Mutating a nanobody against a RelE/StbE family toxin

The target is a type II toxin-antitoxin system mRNA interferase toxin of the RelE/StbE family, from Leptolyngbyaceae.

Target sequence: MAYRVEFKTEALAEIERLSPTNQERVLRKIRWLGDHFEQLTPQALTGNLSGLFKLRIGDYRSLYSFNDETELITIHRIGHRSGIYL

Starting nanobody, numbered sequentially along the chain: EVQLVESGGGLVQAGGSLRLSCAASGSFSFGLDLRWYRQAPGKQRELVASIIFDIFTNYVDSVKGRFTISRDNAENTLYLQMNSLKPEDTAVYYCWDRKGIFSPDSYWGQGTQVTVSS

Predicted complex (target, then binder):
């Protein structure tokens, strides 16, 4: 069953600022995440990012949370791997 | 400043269909997260459907499988196709657009009445 996807305002802004090619790549992978989430093992983050999970998208990362009761993924951040964890 | 104008409402029998339209003056202000809300008499306004990046759609449970949100970017128009209408769908339907990415403000249309008779 596909999970619904919502975006925090910061994630919307971060995606909007990407090049069209990178936007398509990021959005396609996020769509894939929602469609396949039941078969995936989420990759948890630690420390000050505890409670969030990461999705790899080439050199980019998406930070997200999820709720299995509502079947909802919430995208918190999108950014280049070199800066997103700071 | 964007103005949003809804149309397509009316009186319809239960089981019927309506297609709502929301035209933006020029273009939508934010446009990446567009929504339909509704407000029945004596009730709070509730989210009905949203579309984000033209790809991600969300619906309140009571309309899933019956309503479809879509948009036409060339015409700056948001749509709500409403099938299998029920009396409980009776409400004023509003189009919604965010003013800007970090603004707490938003734009609302004036609404279009949908009345579903038994």

None of these binders has been made or assayed; all structures and binding effects are predictions.

D33E, in CDR1, is predicted to leave the nanobody's hold on the target much tighter than in the starting design. Asp33 has no steady target contact, and the longer Glu33 only grazes the target's Leu12. The larger changes lie nearby: the binder's Phe53 leaves the target's Leu12 and Ile15 for Glu24, while the binder's Leu32 and Ile52 gain the target's Ile15 and Leu27, respectively. The benefit probably comes from this repacking. The mutant becomes the working design.

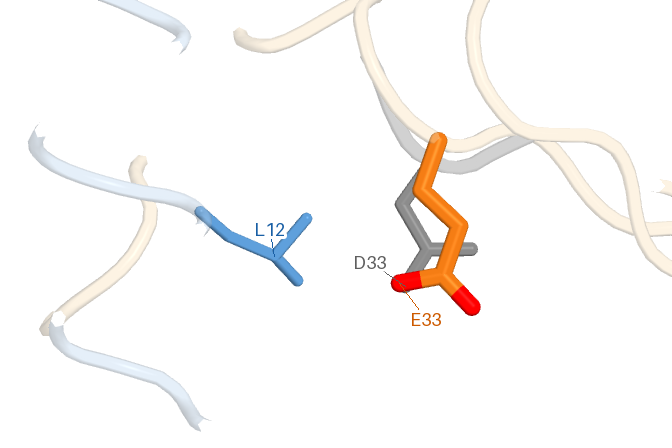
D33E near the target's Leu12, with the old binder laid onto the new pose, the old side chain in gray, the new one in orange and target residues in blue. Here and below, any dashes link polar atoms that lie close in one sampled model; the text counts only contacts that most of the models share.

With I101A/F102Y in CDR3, predicted affinity increases. Ile101 lies against the target's Thr9 and Ala13, whereas Ala101 meets Leu12 and Ala13. Phe102 only brushes that alanine, but Tyr102 rests on both it and Thr9. A smaller side chain may let the neighboring ring settle onto the helix, though neither mutation is tested alone. Both are carried forward.

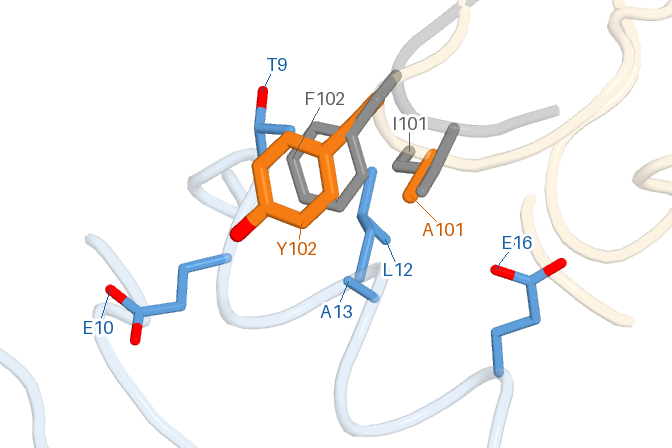
I101A/F102Y beside the target's Thr9, Leu12 and Ala13.

Next to the working design, the E33L/I52V/F56I mutant is predicted to bind far worse. The pose shifts, bringing Leu33 onto the target's Glu24. In CDR2, Val52 keeps the target's Leu27 but loses Phe7. Phe56 spans the target's Val5, Phe7, Leu27, Ile30 and Arg31, while Ile56 moves to Phe7, Leu12 and Ile15. The binder's Asp54 also loses its salt bridge to the target's Arg28. The displacement may explain the loss, but it cannot be assigned to one mutation. The working design stays.

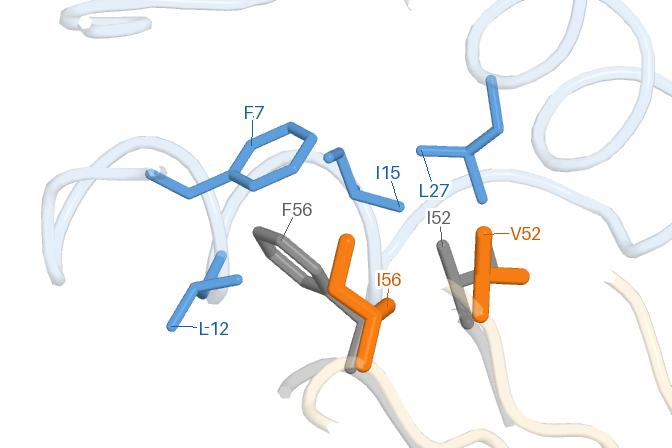
F56I and I52V with the target's Phe7, Leu12, Ile15 and Leu27, the old binder laid onto the new pose.

Once F30A/E33Y is made in CDR1, the binder is expected to grip much more loosely than the working design. Phe30 leans on the target's Glu16, which Ala30 hardly reaches. Tyr33 hydrogen bonds to the target's Glu6 and presses on Leu12, but the pose shifts and the packing gained with D33E is undone. Both mutants that replace Glu33 move the binder, suggesting that it helps set the pose, although each carries other changes. The pair is dropped.

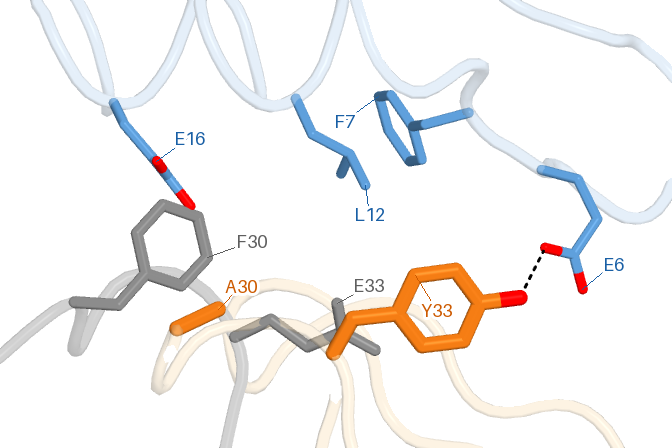
E33Y and F30A near the target's Glu6, Leu12 and Glu16.

Incorporating F53R/P104T is predicted to reduce affinity. In CDR2, Phe53 lies along the target's Gln23, Glu24 and Leu27. Arg53 keeps Leu27 and hydrogen bonds to Gln23 and the backbone of Pro20, but the salt bridge from the binder's Asp54 disappears. CDR3 position 104 has no steady target contact as proline or threonine, so any effect there is probably indirect. Neither mutation is kept.

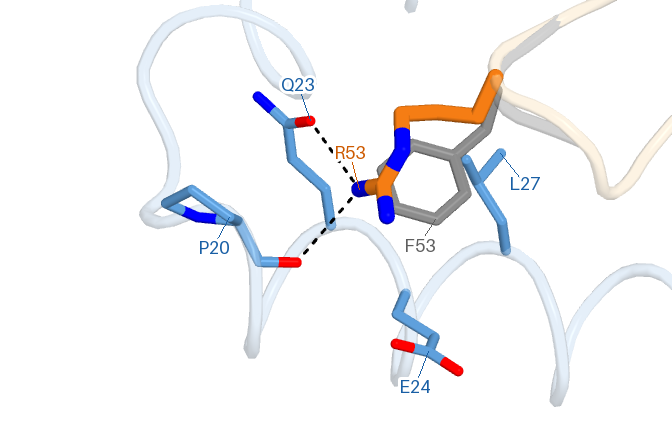
F53R with the target's Pro20, Gln23, Glu24 and Leu27.

I52Y/F53Y/I55L, all in CDR2, leaves the modelled hold far looser than that of the working design. Tyr52 adds the target's Leu12 and Ile15 to the Phe7 and Leu27 that Ile52 covers. Tyr53, however, loses the target's Gln23, and Leu55 keeps the target's Leu27 and Arg28 but not Ile55's contact with Arg31. The binder's Asp54 again loses its salt bridge. Extra bulk at 52 may disturb the fit of the whole loop. The working design is unchanged.

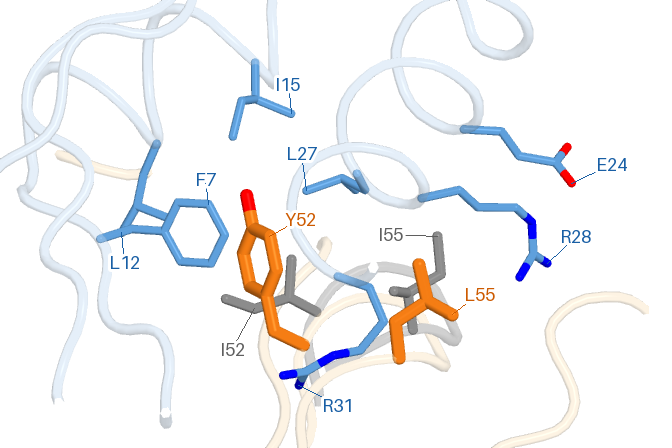
I55L and I52Y among the target's Phe7, Leu12, Ile15, Leu27, Arg28 and Arg31.

With F53R alone, affinity is expected to decrease. Arg53 again hydrogen bonds to the target's Gln23 and Pro20 backbone, and now forms a salt bridge with Glu24. Meanwhile the binder's Asp54 and Ile55 both lose the target's Arg28, and its Ala101 loses the target's Leu12. Exposed polar contacts compete with water, and in this version of the loop they apparently fail to repay what is lost. Phe53 stays.

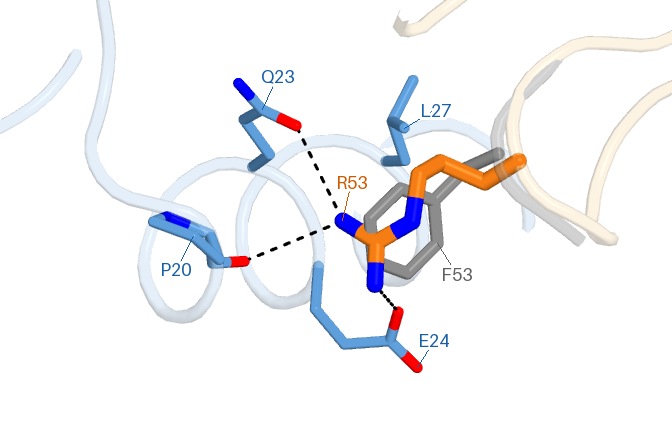
F53R beside the target's Pro20, Gln23, Glu24 and Leu27.

Compared with the working design, the I55L/F56L/Y102L mutant binds worse in the prediction. Each leucine covers less of the target than the residue it replaces: Leu55 gives up Arg31, Leu56 gives up Leu27 and Ile30, and Leu102 gives up Thr9. The binder's Asp54 loses its salt bridge, while its Asn58 gains a hydrogen bond to the target's Val5 backbone. Thinner packing is a plausible cause, and the mutant is set aside.

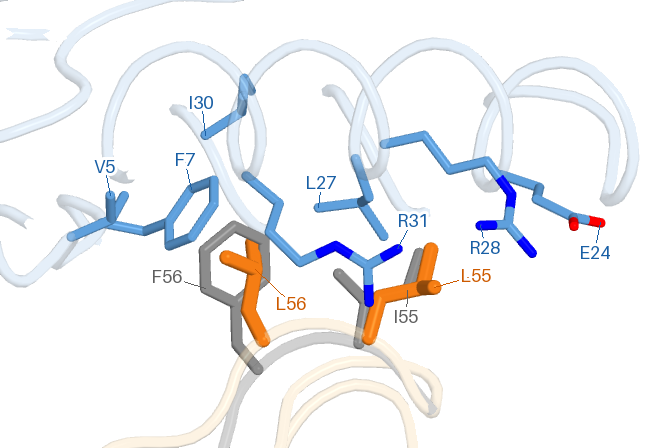
F56L and I55L against the target's Val5, Phe7, Leu27, Arg28, Ile30 and Arg31.

Once A101S/Y102W is made in CDR3, the predicted grip is looser than the working design's. Ala101 sits against the target's Leu12 and Ala13, whereas the polar Ser101 only skims Ala13 and Glu16. Trp102 makes no steady contact, abandoning tyrosine's place on the target's Thr9 and Ala13. This stretch of helix seems to suit a small nonpolar residue beside a modest ring. Ala101 and Tyr102 remain.

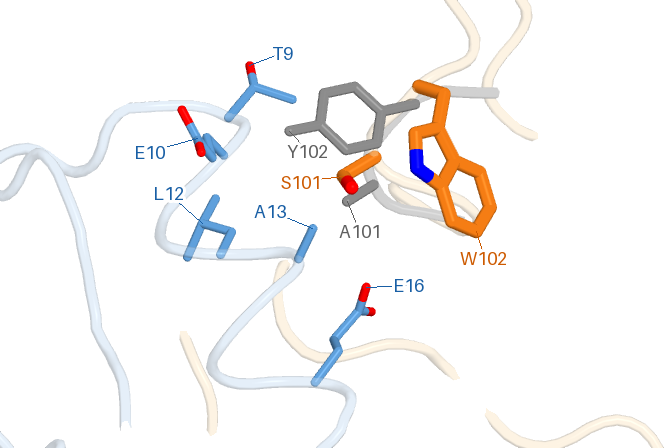
A101S/Y102W near the target's Thr9, Leu12, Ala13 and Glu16.

Incorporating L34T in CDR1 lowers predicted affinity. Neither leucine nor threonine steadily touches the target. Elsewhere, the binder's Phe30 loses the target's Glu16, and the backbone of its Ala101 gains a hydrogen bond to that residue. The contacts offer no clear explanation; Leu34 may support the loop from within. It is retained.

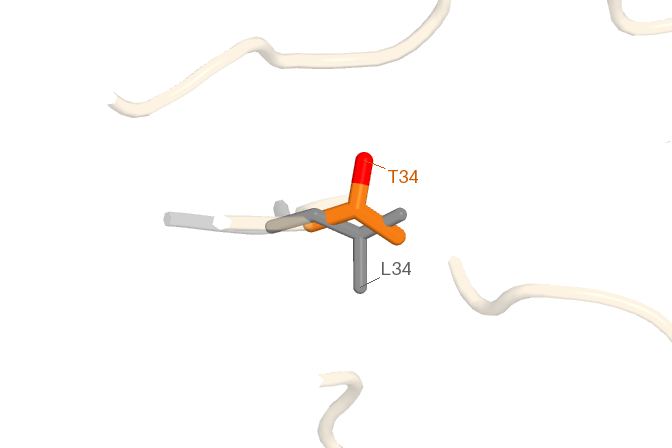
L34T, with no target residue close enough to be drawn.

F30W/I55R is predicted to leave the hold much looser than the working design's. The pose shifts, and Trp30 lands on the target's Leu12 instead of Glu16. Arg55 keeps the target's Leu27 and forms a salt bridge with Glu24, but loses Ile55's packing on Arg28 and Arg31. A positive charge may be unwelcome near those arginines, though the bulky tryptophan could also move the binder. Both mutations are discarded.

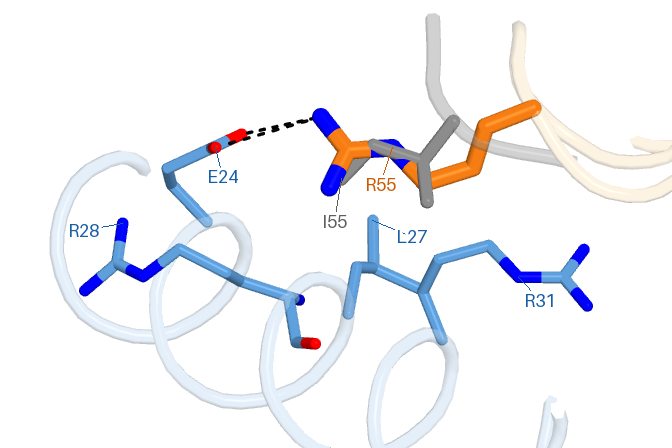
I55R with the target's Glu24, Leu27, Arg28 and Arg31.

With I55V, affinity will probably decrease. Val55 touches the same target residues as Ile55, namely Leu27, Arg28 and Arg31, so contact partners do not explain the result. Valine is a carbon shorter and may fit less snugly against the leucine and the nonpolar stems of the arginines. Ile55 stays.

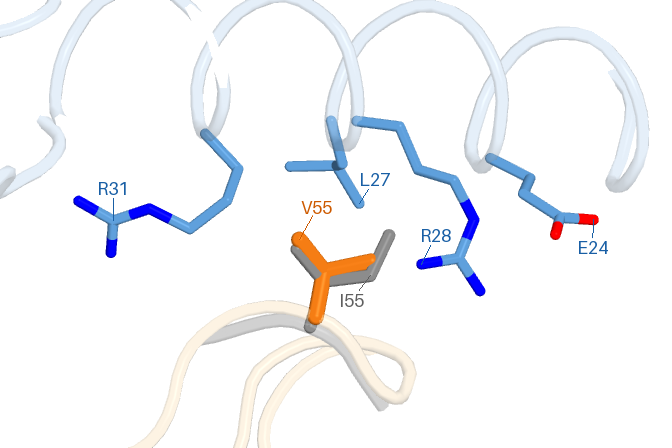
I55V against the target's Leu27, Arg28 and Arg31.

Next to the working design, the L32V/I52Y/I55D mutant is computed to bind far worse. Leu32 in CDR1 nestles against the target's Leu12 and Ile15, while Val32 only grazes Leu12 and Glu16. The pose shifts, and Tyr52 exchanges the target's Leu27 for Glu6 and Leu12, keeping Phe7. Asp55 forms a salt bridge with the target's Arg31 but gives up isoleucine's packing. Matching that charge seems insufficient to offset the disturbed hydrophobic contacts. The mutant is not kept.

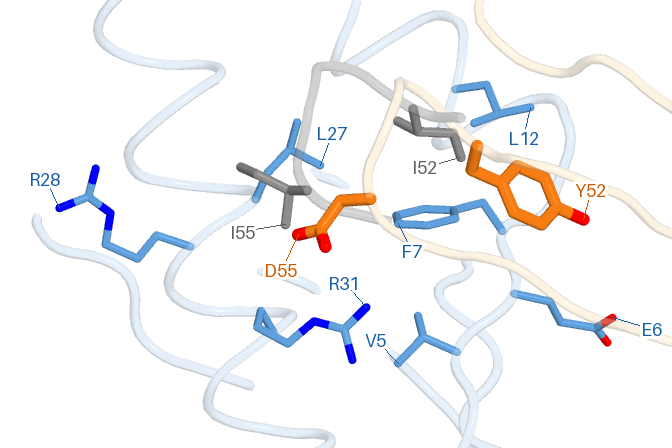
I52Y and I55D near the target's Glu6, Phe7, Leu12, Leu27 and Arg31.

Once I52V/F53R/F56I is made in CDR2, the binder is expected to grip more tightly than the working design. Val52 preserves isoleucine's contacts with the target's Phe7 and Leu27. Arg53 hydrogen bonds to the target's Gln23 and Pro20 backbone, and Ile56 holds the target's Phe7, Ile30 and Arg31 while releasing Val5 and Leu27. The binder's Asp54 loses its salt bridge, but its Phe30, Leu32 and Asn58 gain the target's Leu12, Glu16 and Val5 backbone, respectively. Since F53R alone lowers predicted affinity, the smaller neighbors may let the loop accommodate arginine better. All three mutations enter the working design.

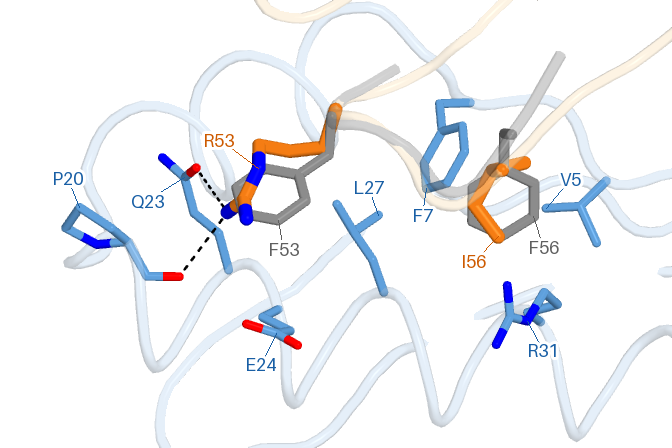
F56I and F53R with the target's Phe7, Pro20, Gln23, Leu27 and Arg31.

Incorporating F30N/R53L is predicted to reduce affinity. Asn30 trades Phe30's packing on the target's Leu12 and Glu16 for a hydrogen bond to Glu16. Leu53 makes the opposite trade, replacing arginine's hydrogen bonds with packing on the target's Gln23 and Glu24 while keeping Leu27. The binder's Tyr102 also slips off the target's Thr9. Either mutation could be responsible, and neither is carried forward.

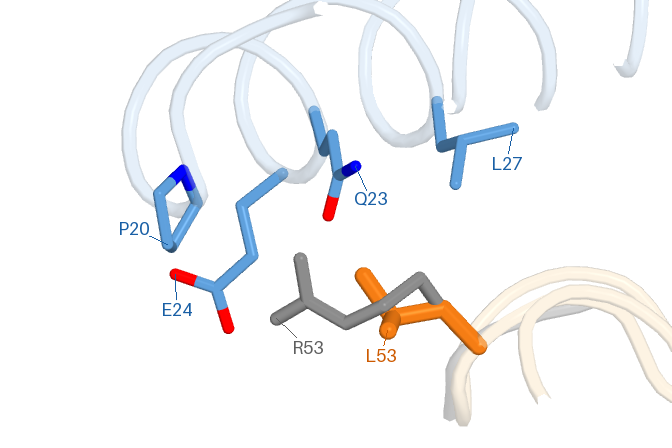
R53L beside the target's Pro20, Gln23, Glu24 and Leu27.

G100R, in CDR3, leaves the predicted hold about as it is in the working design. Gly100 has no steady target contact, and Arg100 only brushes the target's Glu16. The binder's Arg53 gains a salt bridge to the target's Glu24, and its Arg98 reaches the target's Thr9 and Leu12, but its Phe30 loses the target's Leu12 and Glu16. These changes appear to cancel, and Gly100 stays.

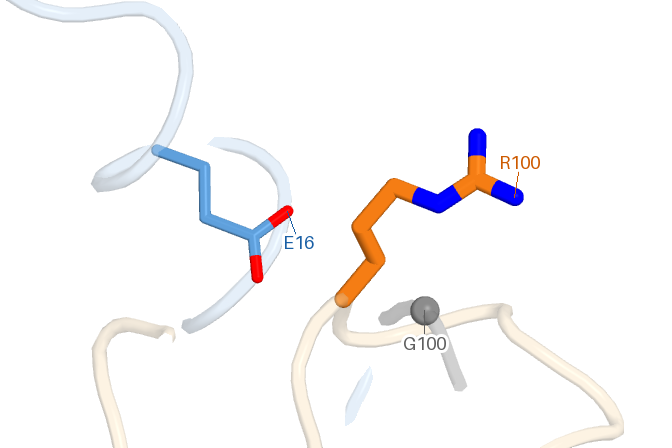
G100R near the target's Glu16.

The best design carries D33E/I52V/F53R/F56I/I101A/F102Y. It has a confidently modelled interface and is predicted to bind far better than the starting nanobody.

Final sequence: EVQLVESGGGLVQAGGSLRLSCAASGSFSFGLELRWYRQAPGKQRELVASIVRDIITNYVDSVKGRFTISRDNAENTLYLQMNSLKPEDTAVYYCWDRKGAYSPDSYWGQGTQVTVSS

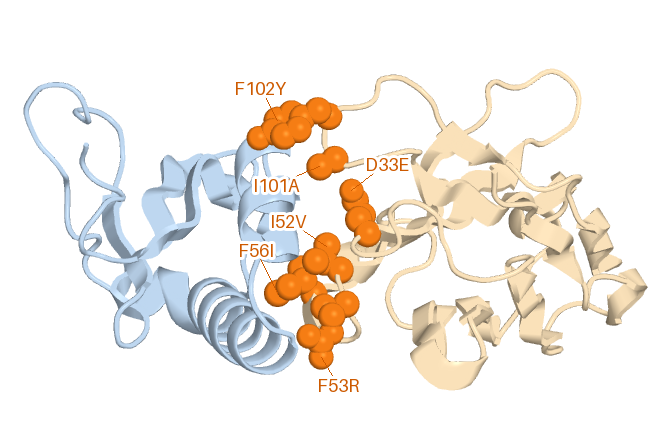
The final complex, with the target in pale blue, the binder in pale orange and side chains that differ from the start as orange spheres.

For this target, the predictions favor close nonpolar packing with hydrogen bonds at the edges. In CDR2, compact hydrophobic residues at 52 and 56 cover the target's Phe7, Leu27, Ile30 and Arg31. Position 55 prefers isoleucine against the target's Leu27 and the stems of Arg28 and Arg31. Arg53 reaches the target's Gln23 and Pro20 backbone, but is favored only alongside Val52 and Ile56, while Asn58 bonds to the target's Val5 backbone. In CDR1, Phe30 and Leu32 cover the target's Leu12, Ile15 and Glu16, and Glu33 and Leu34 matter despite little or no direct contact. In CDR3, a small Ala101 and an aromatic Tyr102 suit the helix around the target's Thr9 and Ala13.

The predictions disfavor shortening Ile55 or replacing Leu34 with threonine. With less certainty, because these come in combinations, they also disfavor replacing Phe30 or Glu33, a charge at 55, tyrosine at 52 and tryptophan at 102. Every mutant noted as shifting away from the working design's pose is predicted to bind far worse, even when it gains a hydrogen bond or salt bridge.